Researcher: The target is 2-phosphoglycerate kinase from Hyphomicrobiales: MAAKIVLIGGTSHAGKSTLAADIAMRLGWRCLSTDSLARHPGRPWQTAPHVVPPHVVEHYRDLELNALMQSVLRHYDSMWDVHILPLIERETELVMEGSALLPDTVAPLLCDHVRAVWLVASDAVIEHRMKAESDYALRDDDGRLLIDKFLSRALAFNRFIADEVARLKLVKIDIDLDGDGDDLSLRVLEWLRISD

The starting binder is this nanobody: QVQLVESGGGMVQPGGSLRLSCAASGFTVSKYIMSWVRRAPGKGPEWVSTILTSGGMTSYADSVKGRFTISRDNAKNTLYLQMNSLKPEDTALYYCTAFKVKLEDGNLTSSKYWGQGTQVTVSS

Where do they meet?

Modeller: On a target helix spanning D183 to I194 and the neighbouring strand, V171 to D174. The binder's CDR1 and CDR2 sit by target E190 and R193, while CDR3 crosses the helix and pairs its backbone with target K172. Numbering is sequential along each chain. Every structure and binding effect here is a computer prediction, not a measurement.

Researcher: What does I33V do in CDR1?

Modeller: Computed binding goes up, making this the running best. Valine still touches target E190, while binder T53 gains a backbone hydrogen bond to E190 and binder M57 reaches target R193. The smaller side chain may let CDR2 settle closer.

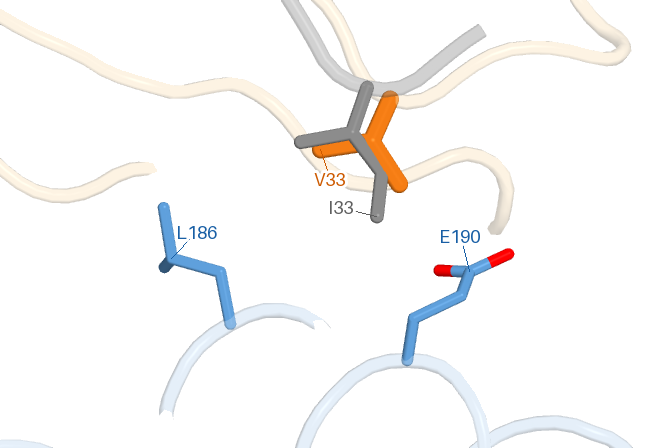
I33V beside target L186 and E190, with the old side chain gray, the new one orange and target residues blue. Only one of the repeated predictions is pictured each time, with dashes for its possible hydrogen bonds; only those that persist from model to model count as bonds in the text.

Researcher: And T53W/V101W?

Modeller: Predicted binding is far weaker, so both are dropped. In the running best, binder T53 hydrogen-bonds to target E190 and binder V101 rests against target R187 and E190. The variant cannot be placed reliably, so crowding by the tryptophans is only a guess.

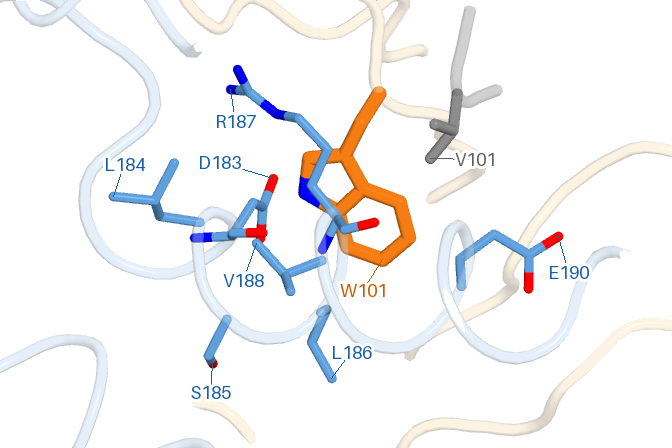
V101W laid onto the earlier pose, near target L186, R187 and E190.

Researcher: What about G55D in CDR2?

Modeller: Computed binding hardly moves, and the running best stays. Glycine has no stable contact, whereas aspartate forms a salt bridge with target R193. The cost of pulling water away from the charges may cancel their attraction.

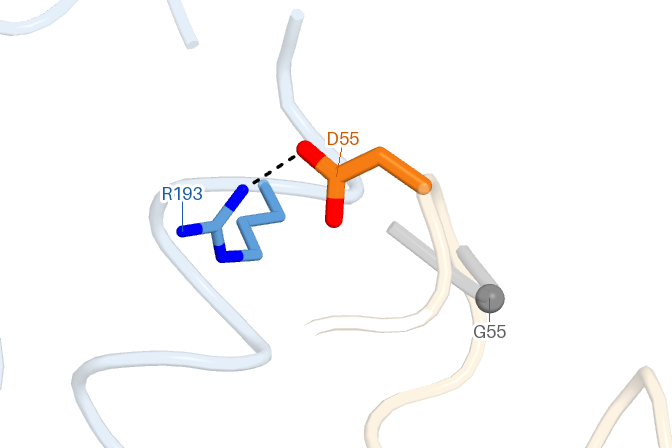
G55D beside target R193.

Researcher: How does L103I fare in CDR3?

Modeller: It performs about the same in silico, so leucine stays. Either isomer leans on target V171, and a new contact between binder N107 and target D174 brings no evident benefit.

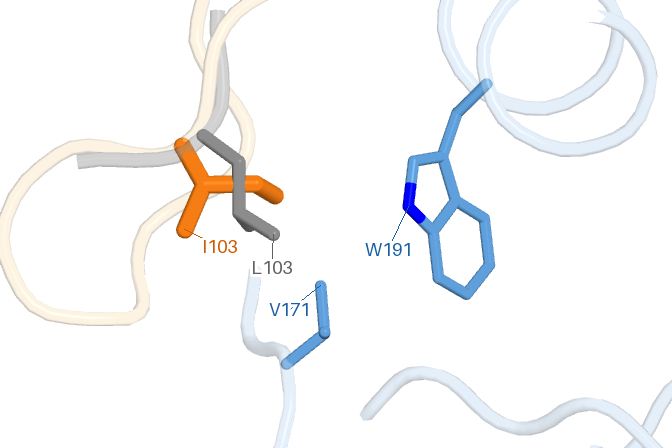
L103I with target V171 and W191.

Researcher: What happens with G55D/M57W?

Modeller: This design outperforms in silico and becomes the running best. Binder D55 again pairs with target R193. Where methionine touches only R193, the broad tryptophan ring also covers target R26 and L189. Elsewhere, binder L52 meets target E190 and binder S110 hydrogen-bonds to target R187. Since G55D alone changes little, tryptophan probably drives the gain, though the two may cooperate.

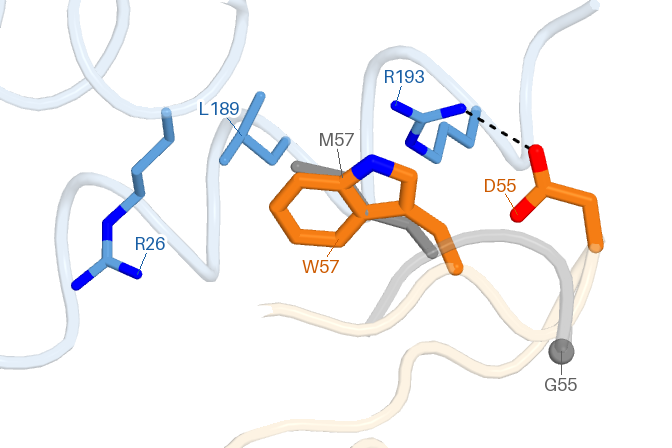
G55D/M57W with target R26, L189 and R193.

Researcher: And S54D/W57D?

Modeller: Computed binding goes down, and neither is kept. Binder S54 only grazes target R193, but W57 covers a whole patch, and neither aspartate finds a lasting partner. Binder W47, T50 and L52 lose contact with target R26, L186 and L189, respectively. New hydrogen bonds from binder T53 to target R193 apparently cannot compensate.

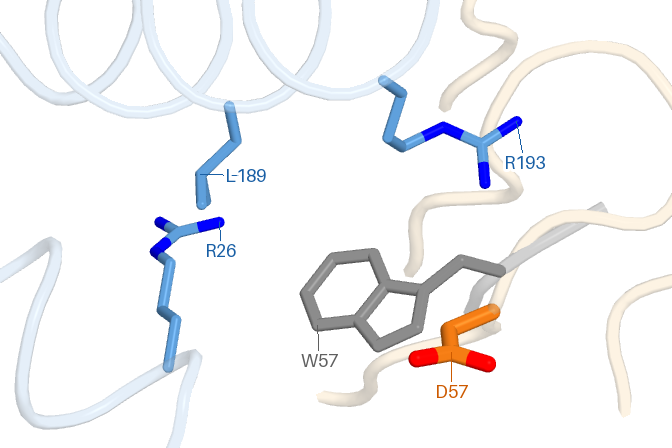
W57D with target R26, L189 and R193.

Researcher: What does W57Q/L103I give?

Modeller: Much weaker predicted binding, so the running best stands. Glutamine hydrogen-bonds to target R193 but gives up the ring's packing, and binder L52 and T53 lose contacts with the helix. Isoleucine still meets target V171. Because L103I alone is neutral in an earlier design, losing tryptophan is the likely cause.

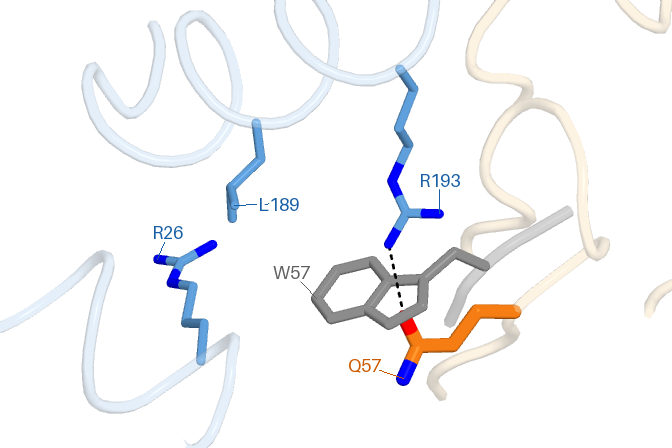
W57Q beside target R26, L189 and R193.

Researcher: How about F99L/N107T, both in CDR3?

Modeller: Predicted binding is stronger, and both join the running best. Phenylalanine touches target D183, L186 and R187, while leucine keeps only D183. Asparagine lies against target K172 and hydrogen-bonds to D174, while threonine hydrogen-bonds to K172 instead. These contacts do not readily explain the gain, and neither substitution can be credited alone.

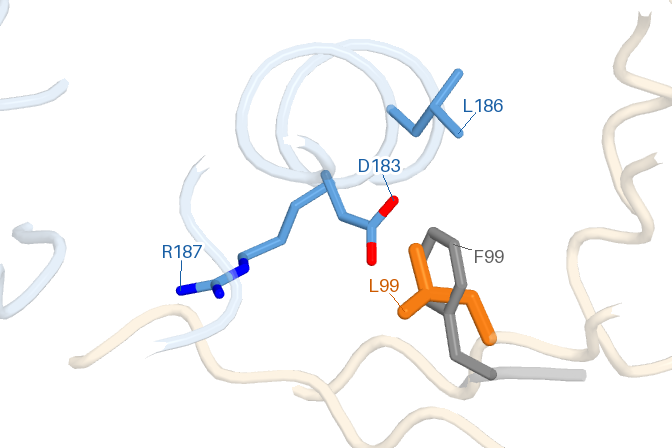
F99L with target D183, L186 and R187.

Researcher: And V101I/L108F?

Modeller: The design underperforms by a wide margin in silico and is set aside. Isoleucine retains valine's contacts with target R187 and E190. Binder L108 nestles among target I173, R187, V188 and W191, with backbone hydrogen bonds to K172 and R187. Phenylalanine reaches target V171 but loses V188 and those bonds, and binder T107 lets go of K172. The ring may lever the loop off the strand, though V101I could contribute.

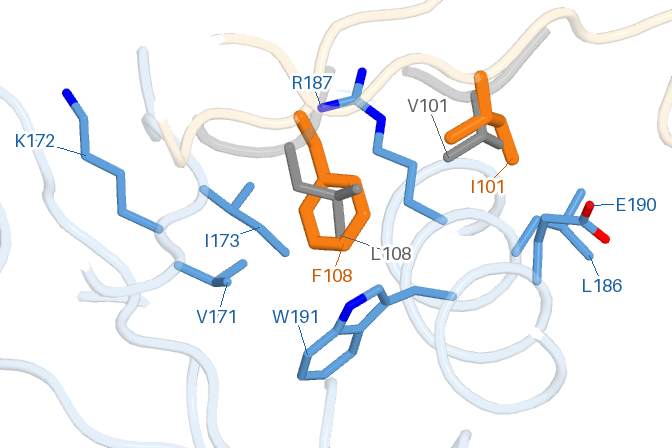
V101I/L108F among target K172, I173, R187, E190 and W191.

Researcher: What comes of T53N/S110W?

Modeller: Computed binding falls sharply, so neither carries forward. Asparagine reproduces threonine's interactions with target E190. Tryptophan touches target D180 and R187 but lacks serine's hydrogen bond to R187, and binder L99 leaves target D183. That suggests trouble with bulk at position 110, without clearing T53N.

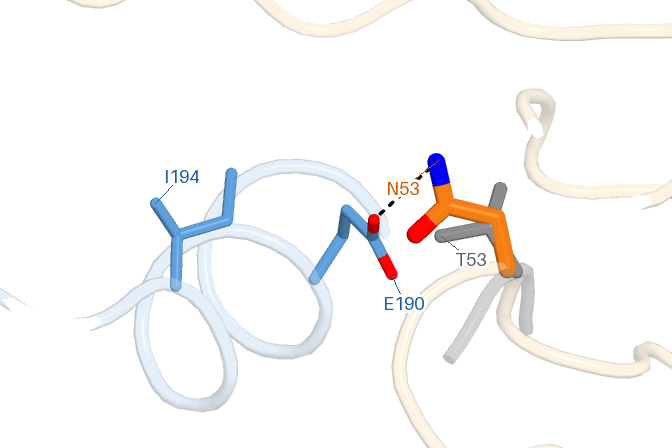
T53N with target E190 and I194.

Researcher: What about V33R/W57Q?

Modeller: Predicted binding is far weaker, and the running best holds. Arginine keeps valine's contact with target E190 and adds a salt bridge. Glutamine, however, abandons tryptophan's patch of target R26, L27, L189 and R193, and binder W47, T50 and L52 lose contacts too. This fits the other replacements of W57, although arginine's own effect is unresolved.

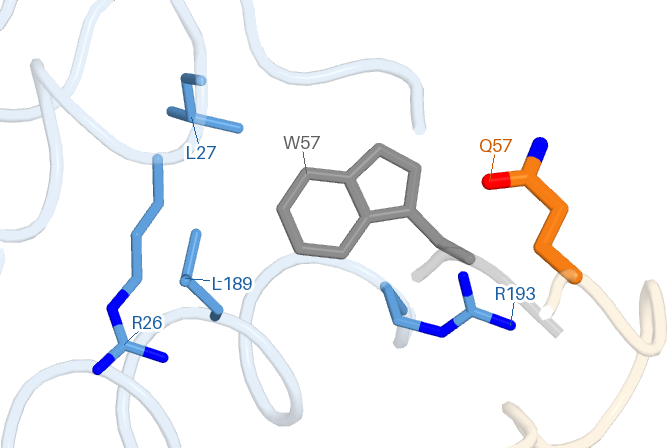
W57Q with target R26, L27, L189 and R193.

Researcher: And S54V/G106E?

Modeller: Computed binding is essentially unchanged, so neither is adopted. Valine loses serine's faint contact with target R193. Glutamate preserves glycine's backbone pairing with target K172 and adds contacts with K169 and L170, for no net gain.

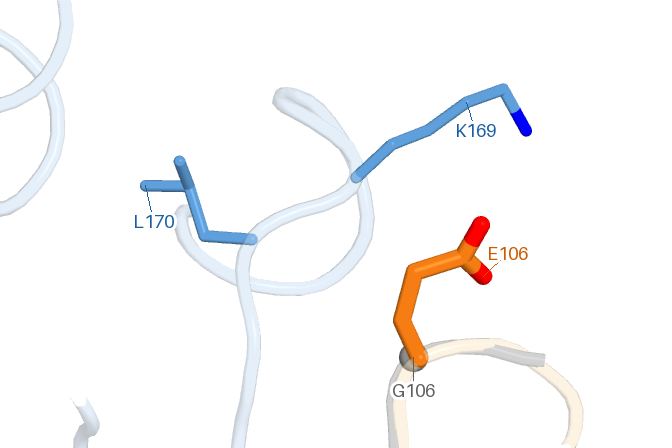
G106E beside target K169 and L170.

Researcher: What does L108G do?

Modeller: Computed binding drops steeply, so leucine stays. Glycine merely brushes target R187, giving up the hydrophobic contacts and backbone bonds. Binder G106 also unpairs from target K172, and binder L103 shifts from target V171 to W191. As a lone substitution, this argues that leucine's side chain anchors the loop.

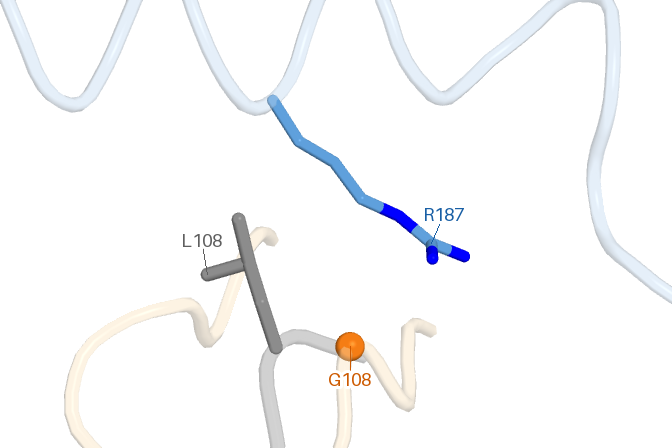
L108G near target R187, with the old binder laid onto the new pose.

Researcher: How does D55S/G106A compare?

Modeller: It comes out about level in silico, leaving the running best in place. Serine trades the salt bridge with target R193 for a hydrogen bond to the backbone of I194 and contact with S195. Binder W57 moves from target R26 and L189 toward those same residues, perhaps offsetting the losses. Alanine maintains the backbone pairing with target K172.

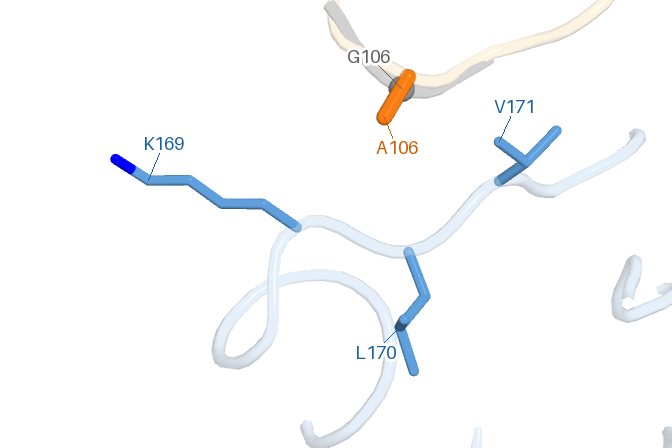
G106A with target K169, L170 and V171.

Researcher: And L52N/G106P?

Modeller: Predicted binding is much weaker, and both are discarded. No dependable pose emerges, so any explanation is tentative. Asparagine puts a polar group where leucine lies against target L189, E190 and R193. Proline restricts the backbone and lacks an amide hydrogen, which could disrupt pairing with target K172.

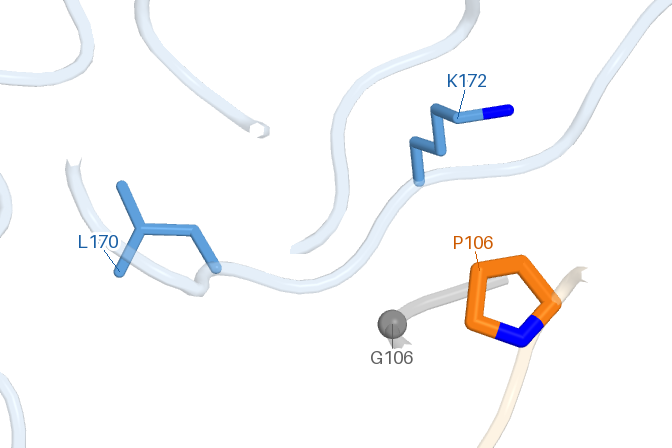
G106P laid onto the earlier pose, near target L170 and K172.

Researcher: Which design is best overall?

Modeller: I33V/G55D/M57W/F99L/N107T, with far stronger predicted binding than the start and a confidently modelled interface. Its sequence is: QVQLVESGGGMVQPGGSLRLSCAASGFTVSKYVMSWVRRAPGKGPEWVSTILTSDGWTSYADSVKGRFTISRDNAKNTLYLQMNSLKPEDTALYYCTALKVKLEDGTLTSSKYWGQGTQVTVSS

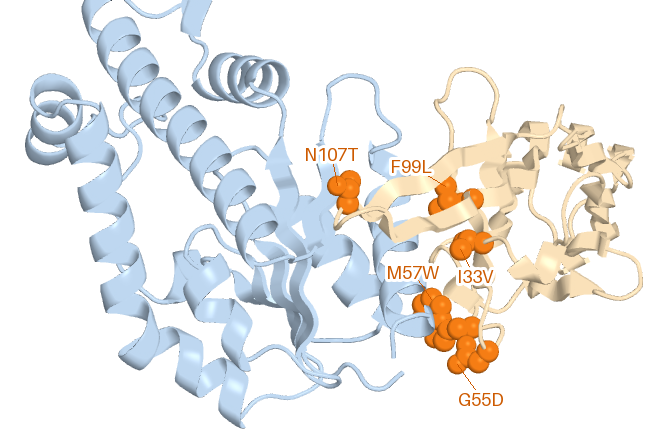
The whole final complex, with the target pale blue, the binder pale orange and side chains that differ from the start as orange spheres.

Researcher: What does this target want from a binder?

Modeller: The predictions favor hydrophobic anchors: leucine at binder position 108, between the target's strand and helix, and tryptophan at 57, across target R26, L27, L189 and R193. They also favor keeping binder 106 and 108 paired with the backbone of target K172. Along the helix, the best design sets compact binder V33, T53 and V101 around target E190, with binder L52 alongside, S110 bonded to target R187, and L99 and K112 against target D183.

Binder positions 54, 55, 103 and 106 tolerate some variation. The predictions argue against removing the side chain at 108 or making 57 polar. Less certainly, since these substitutions come in pairs, they disfavor aromatic bulk at 53, 101, 108 or 110, a polar residue at 52 and proline at 106. Overall, they favor close fit and intact backbone pairing over extra salt bridges.